Interviewer: The target is an HTH hxlR-type domain-containing protein from Actinomycetes: MVGHAPARDQDDGPLADCPDSALVPPGHEPHCPVDITIATLGGRWTPLVLREFLRRGQATYSELSAALPALSDKVLSDRLAQLTSAGVIERHRTPGWPPRVRYLLTSQGRALEPVVRSMWEWGTARRDALS

The starting design is a 94-residue minibinder: MSLEEKVRELLEKMEEAKEIKDPDSEEFQEASDEIIILLADVIEDLEDEELAKELKKYFKAIIHAMEDASAQDKGAKAAEELVKVLRKYLEENQ

Computed backbone of the complex, before any changes:
């Protein structure tokens, strides 16, 4: 649509307008890529749980609970369900006997590493400025 | 949902899971996951610290049984005790 003449001609970048967001009826999920990411990573603890998977590749519930002792079981359970529903991690039974159940980071979940890295970089700069 | 409603739903899910004949089925695994999520939620809402400690003990035993089949007997016992405690809770709070 060449007739669009915004004050800044940046229609194809991450700061471009999300036209579907303006037209989404109440109760519909918007298609803005940022809103999709927020739906996946929403909540303070969700990126930190994801970070544990990025470090480990897989984990049991007990390993995550031990690594993140500040998280209540409710928060950890909710975040694992959230990440599983989004396809970021998946529940997997280890072959053999006795079988063991673990959560595995998916390829889709590994693709979120740059997002977590950007969060870390910004937070690091802010922490250093506040020191 | 109120705490009483969460406890009632948790109990219902646990009793439905007892009817699943194959514990290796996807159906049983999904039921177990729902139970763990609900149980963690109930524990967080409890104001009674001693009851919350007791339920946390059952929660950990059930989780361990899901992660290590050698812990299944302990997990099953914890689930039986949990059902009894939840039923008592509902009777006392009706």
């Amino acid at each position: 649509m060449v007739g669009h003449a915004p004050a800044r001609d940046q229609d194809d970048g991450p700061l471009a307008d999300c036209p579907d967001s303006a037209l989404v009826p109440p109760g519909h999920e918007p298609h803005c890529p940022v809103d999709i990411t927020i739906a996946t990573l929403g909540g303070r603890w969700t990126p930190l749980v994801l970070r544990e998977f990025l470090r480990r590749g897989q984990a049991t519930y007990s390993e995550l609970s031990a690594a993140l002792p500040a998280l209540s079981d409710k928060v950890l359970s909710d975040r694992l369900a959230q990440l599983t529903s989004a396809g970021v991690i998946e529940r997997h039974r280890t072959p053999g006997w006795p079988p063991r159940v673990r959560y595995l980071l998916t390829s889709q979940g590994r693709a979120l590493e740059p997002v977590v890295r950007s969060m870390w970089e910004w937070g690091t700069a802010r922490r250093d400025a506040l020191s | 949902m109120s705490l009483e409603e969460k406890v009632r739903e948790l109990l219902e899910k646990m009793e439905e899971a007892k009817e699943i004949k194959d514990p290796d089925s996807e159906e049983f695994q999904e039921a177990s996951d729902e139970i763990i999520i609900l149980l963690a939620d109930v524990i967080e809402d409890l104001e009674d610290e001693e009851l919350a400690k007791e339920l946390k003990k059952y929660f950990k035993a059930i989780i361990h049984a899901m992660e290590d089949a050698s812990a299944q007997d302990k997990g099953a016992k914890a689930a039986e005790e949990l059902v009894k405690v939840l039923r008592k809770y509902l009777e006392e709070n009706q």

Where do they meet?

Designer: The binder's second helix crosses target D73, K74, R91 and R93, its third meets T60, Y61 and S62, and its fourth reaches a loop around P98. All structures and binding outcomes here are computed rather than measured. Each variant is compared with the baseline, the best design so far.

Interviewer: What does A40→G do to the binder?

Designer: It ranks far worse. A40, in helix 2, rests against target D73 and K74, and with glycine the binder cannot be placed reliably. Losing the methyl group and loosening the helix may both matter.

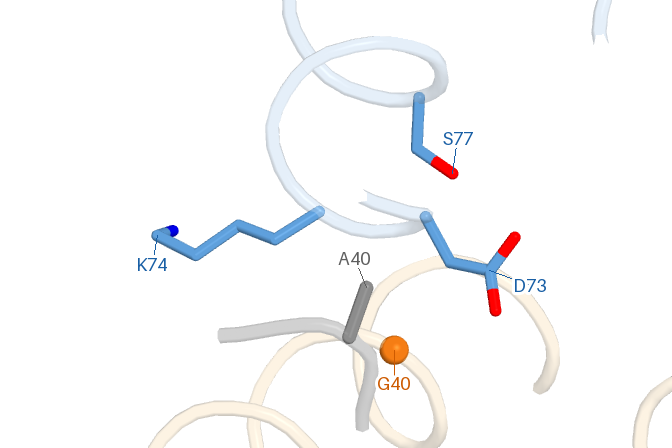
Binder A40→G beside target D73, K74 and S77, with the old side chain gray, the new one orange and target residues blue. Each close-up shows one of several predicted models, with close polar atoms joined by dashes; the text follows the consensus of the predictions, so the two can differ.

Interviewer: And F59→Y, in helix 3?

Designer: That is predicted to weaken binding greatly. F59 lies against target Y61 and D73, and tyrosine leaves the pose uncertain. There may be no room for the added hydroxyl.

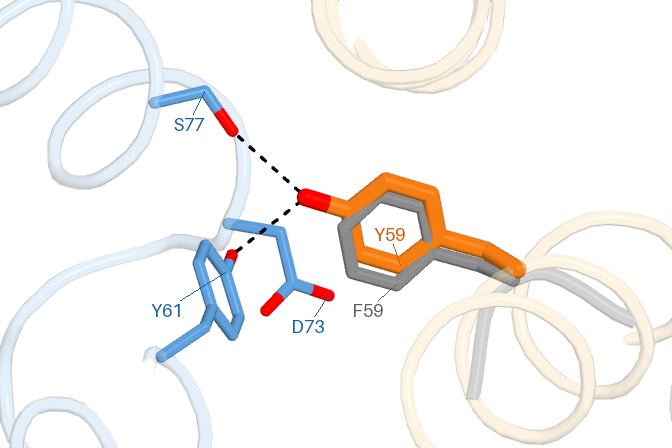
F59→Y near target Y61, D73 and S77.

Interviewer: What about E44→N, in helix 2?

Designer: It is expected to reduce affinity. E44 hydrogen-bonds to target S72 and touches K74. Asparagine keeps only the K74 contact, probably because it is shorter and uncharged.

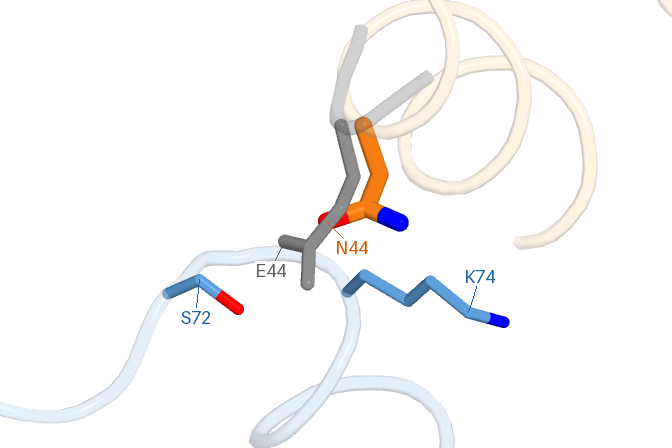
E44→N with target S72 and K74.

Interviewer: How does D41→Y fare on the same helix?

Designer: It ranks worse. Tyrosine still touches target K74 and adds a hydrogen bond to D78, but aspartate's salt bridge with K74 disappears, as does binder Q29's contact with target R93. The gain apparently fails to cover those losses.

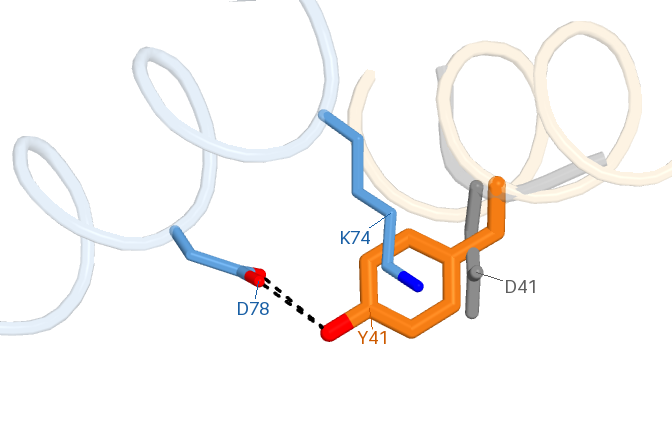
D41→Y alongside target K74 and D78.

Interviewer: Suppose E44→Y, F59→Y, D68→N and S70→N come together.

Designer: The variant ranks far worse, with no dependable placement. Binder D68 and S70 have no steady target contacts to lose. F59→Y is damaging alone and could suffice, though the other effects cannot be separated.

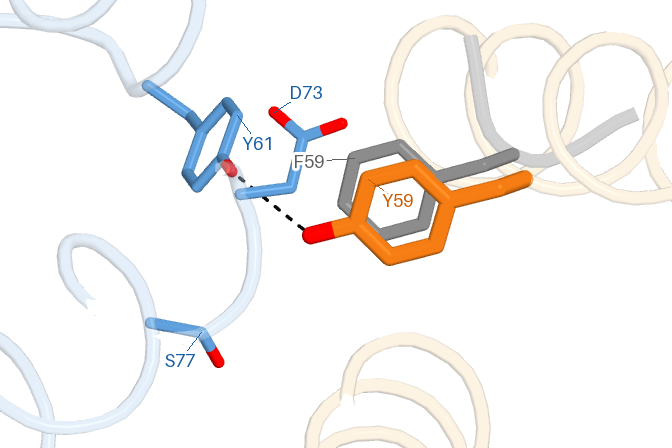
F59→Y amid target Y61, D73 and S77.

Interviewer: What happens with E44→K?

Designer: Binding is predicted to weaken, and the pose becomes uncertain. Lysine puts a positive charge where glutamate meets target S72 and K74, so repulsion from K74 is plausible.

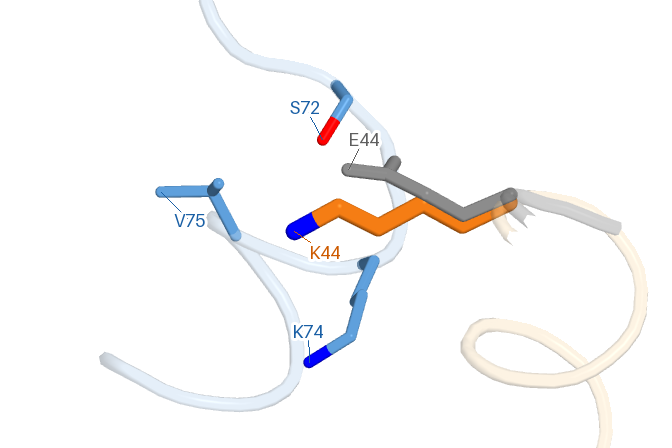
E44→K, laid onto the earlier design's pose, near target S72, K74 and V75.

Interviewer: Take I37→S, D41→E, A52→V and A69→D.

Designer: Together they are expected to reduce affinity sharply. In the baseline, I37 grazes target S77, D78 and A81, D41 pairs with K74, A69 touches P98, and A52 has no steady partner. The variant has no trustworthy pose, and no single substitution can be blamed.

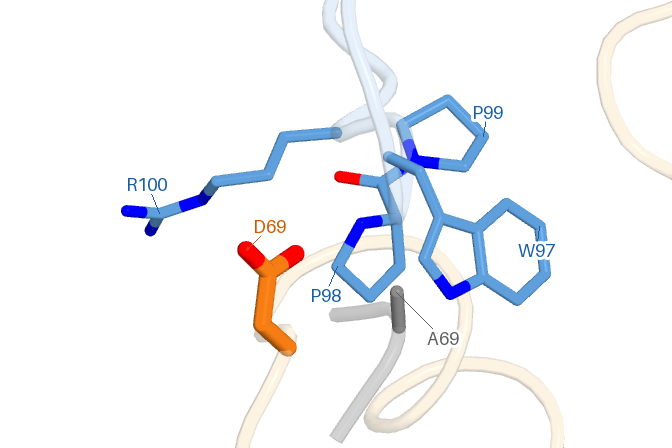
A69→D by the target loop from W97 to R100.

Interviewer: And D33→Q, in helix 2?

Designer: It ranks worse. D33 forms a salt bridge with target R91, which neutral glutamine cannot do. That may contribute, but the new pose is too uncertain to tell.

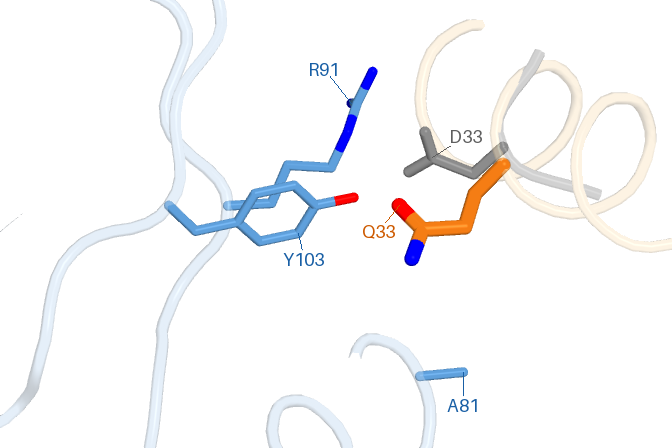
D33→Q with target A81, R91 and Y103.

Interviewer: How about A40→P?

Designer: Proline is predicted to strengthen binding, and this becomes the baseline. It keeps alanine's contacts with target D73 and K74. Elsewhere, binder I36's backbone hydrogen-bonds to target S77, I37 meets A81, and M66 meets V101. Proline usually disturbs helices, but here it may reshape helix 2 into a closer fit.

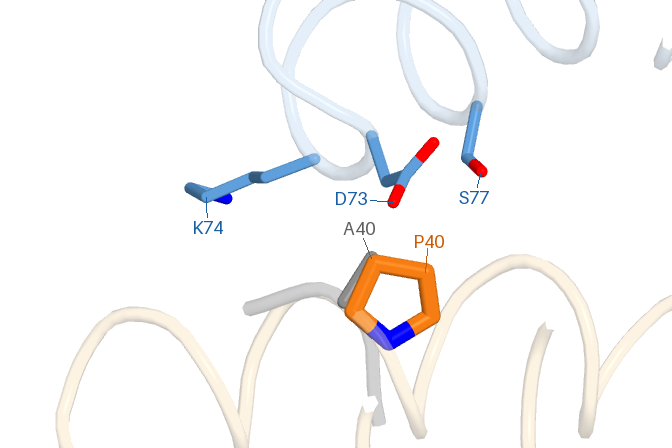
A40→P beside target D73, K74 and S77.

Interviewer: What comes of D24→A, E44→S, I63→F and M66→P?

Designer: The combination ranks worse. Binder position 24 loses its salt bridge with target R93, and position 66 its backbone hydrogen bond with V101, while S44 still touches K74. F63 leaves target Y61 for P99 and V101. The binder shifts, gaining contacts around target W97 but losing E67's backbone-directed bonds to Y61 and S62, seemingly a poor trade.

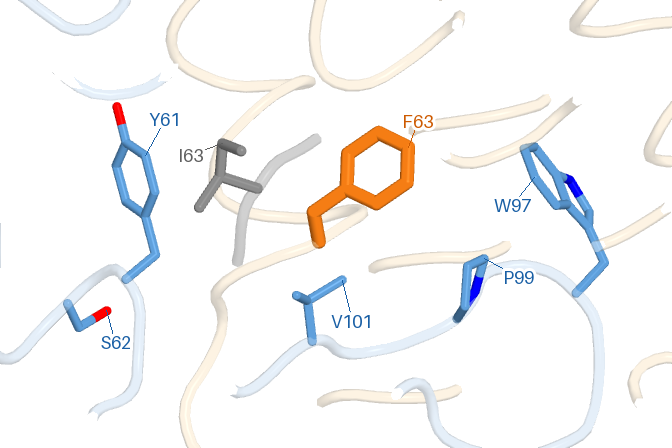
I63→F among target Y61, S62, W97, P99 and V101.

Interviewer: What does F28→W do in helix 2?

Designer: Its rank is essentially unchanged, so the baseline stays. Unlike phenylalanine, the larger ring settles against target G96, W97 and P99. Other contacts form too, but binder A69 loses target P98 and Q72 loses W97, which may cancel the gains.

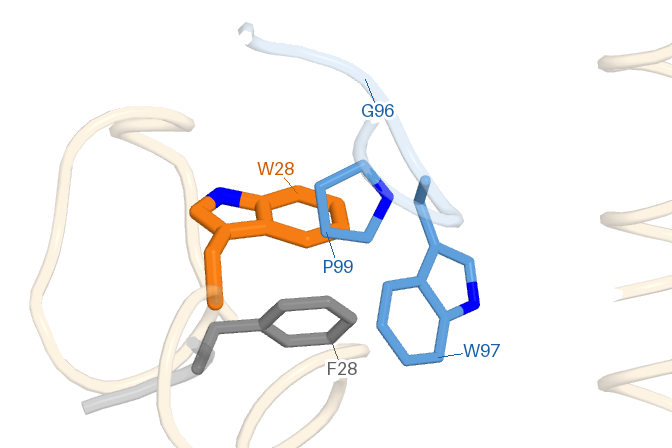
F28→W near target G96, W97 and P99.

Interviewer: Consider Q29→M, D33→E, E67→S and Q72→W.

Designer: They are predicted to weaken binding greatly, leaving no reliable pose. The original residues engage target R91 and R93, the T60 to S62 stretch, and W97. Serine is probably too short to reproduce E67's hydrogen bonds, but that substitution is not isolated.

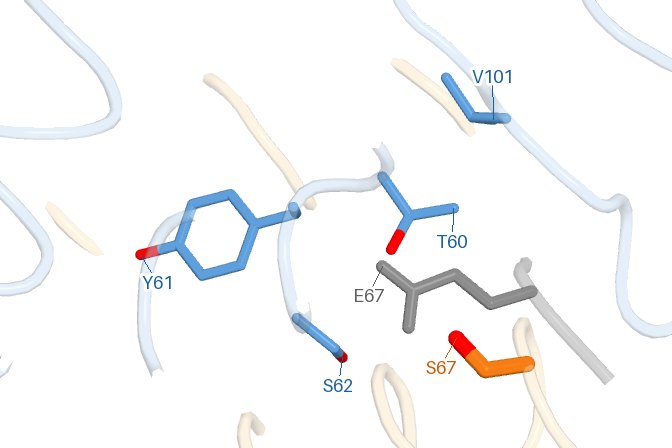
E67→S with target T60, Y61, S62 and V101.

Interviewer: And S25→P, F28→W, Q29→G and I36→Q, all in helix 2?

Designer: This set is expected to enhance affinity, and all of it carries forward. P25 touches target P99, and W28 meets W97 and P99. G29 gives up glutamine's hydrogen bond to target R91 but bonds to R93 through its backbone. Q36 retains the backbone bond to target S77, touches Y61 and hydrogen-bonds to R91 and Y103, which isoleucine's side chain cannot do. Binder A69 and Q72 again lose loop contacts. F28→W alone is neutral, and the credit belongs to the group.

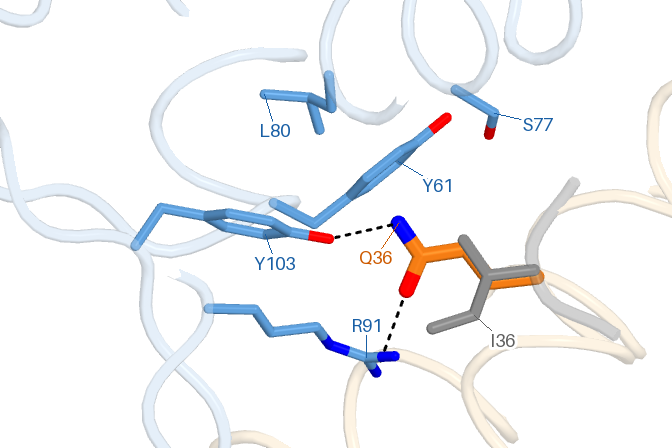
I36→Q among target Y61, S77, L80, R91 and Y103.

Interviewer: What about F59→V?

Designer: It ranks far worse, with no convincing placement. Valine probably cannot fill the space against target Y61 and D73. Given the tyrosine result, this spot seems sensitive to shape as well as polarity.

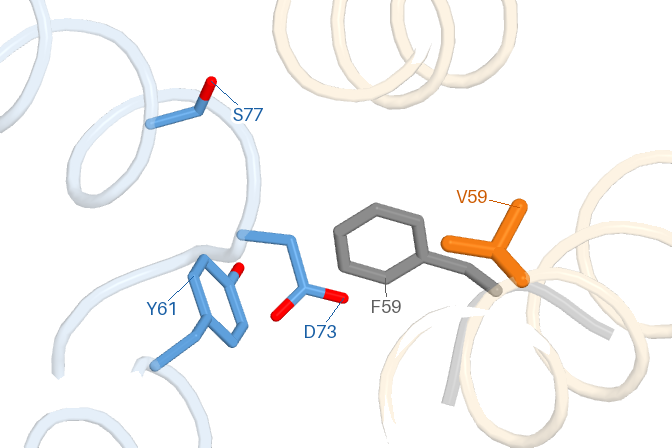
F59→V beside target Y61, D73 and S77.

Interviewer: How does D33→H compare?

Designer: Predicted binding is about the same, and aspartate stays. Histidine loses the salt bridges to target R91 and R93 but lies against A81 and R91, while binder S32 gains a hydrogen bond to R91. Negative charge therefore seems dispensable in this baseline when other contacts compensate.

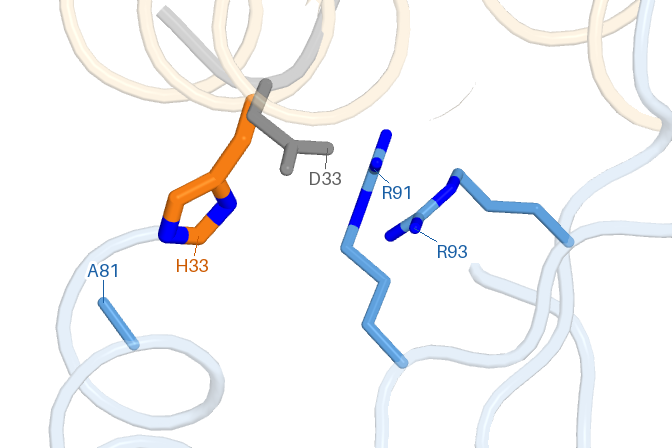
D33→H with target A81, R91 and R93.

Interviewer: And Q72→F, in helix 4?

Designer: It ranks better and becomes the baseline. Glutamine touches target P98, whereas phenylalanine covers both W97 and P98, and binder A69 regains P98. An aromatic ring likely suits these nonpolar rings, despite the loss of binder K60's salt bridge with target D73.

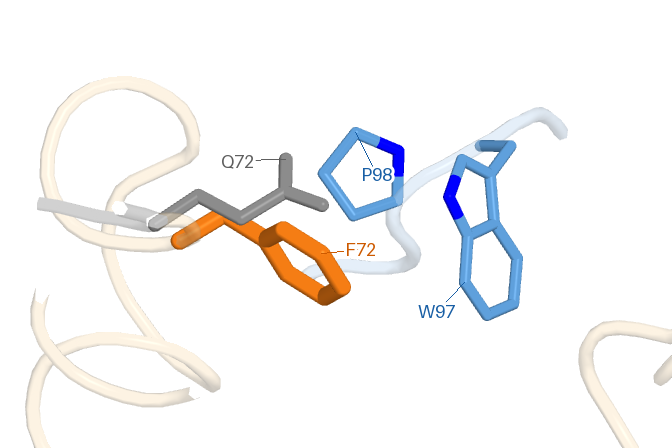
Q72→F against target W97 and P98.

Interviewer: What of G29→Y, F59→N, E67→M and F72→M?

Designer: Affinity is expected to fall steeply, and the pose is unresolved. The variant adds bulk near target R93, removes the rings facing Y61 and W97, and discards the carboxylate bonded to Y61 and S62. Any of these could contribute.

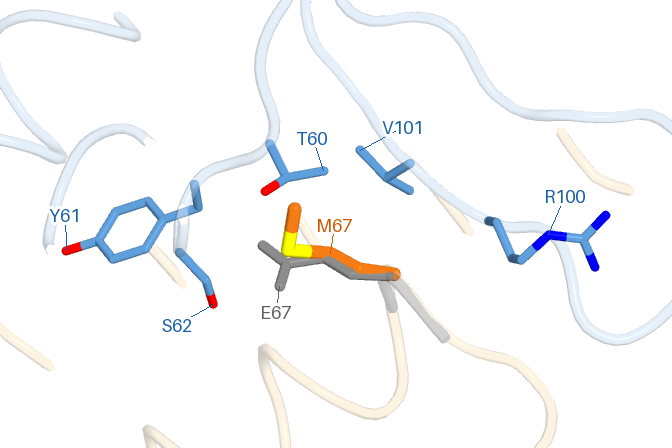
E67→M, laid onto the earlier design's pose, near target T60, Y61, S62, R100 and V101.

Interviewer: Which design comes out best overall?

Designer: The one carrying S25→P, F28→W, Q29→G, I36→Q, A40→P and Q72→F. It ranks far better than the start and has a confidently predicted interface: MSLEEKVRELLEKMEEAKEIKDPDPEEWGEASDEIQILLPDVIEDLEDEELAKELKKYFKAIIHAMEDASAFDKGAKAAEELVKVLRKYLEENQ

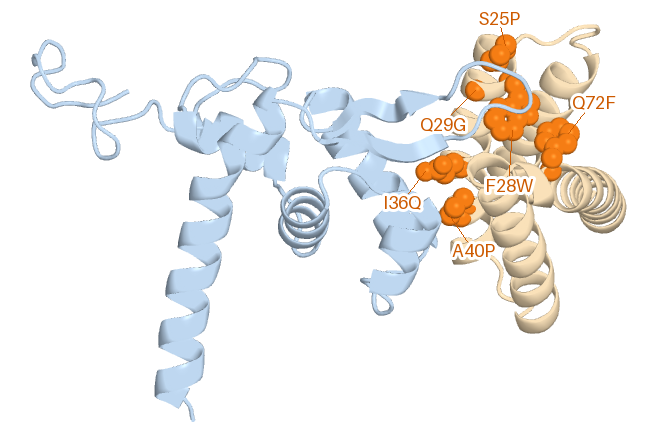
The final complex, with the target pale blue, the binder pale orange and side chains that differ from the start as orange spheres.

Interviewer: So what does this target want from a binder?

Designer: The predictions favor F59 against target Y61 and D73, P40 against D73 and K74, and acidic residues at binder positions 41 and 44 beside K74. They favor nonpolar rings on the target's W97 to P99 loop, most clearly F72, with P25 and W28 supported only as part of a group.

The best model also uses Q36 to hydrogen-bond with target Y103, E67 to bond with Y61 and S62, and M66's backbone to pair with V101, though none is tested alone. Facing target R91, binder position 33 accepts aspartate or histidine.

The predictions argue against glycine at binder position 40, tyrosine or valine at 59, glutamine at 33, tyrosine at 41, and asparagine or lysine at 44.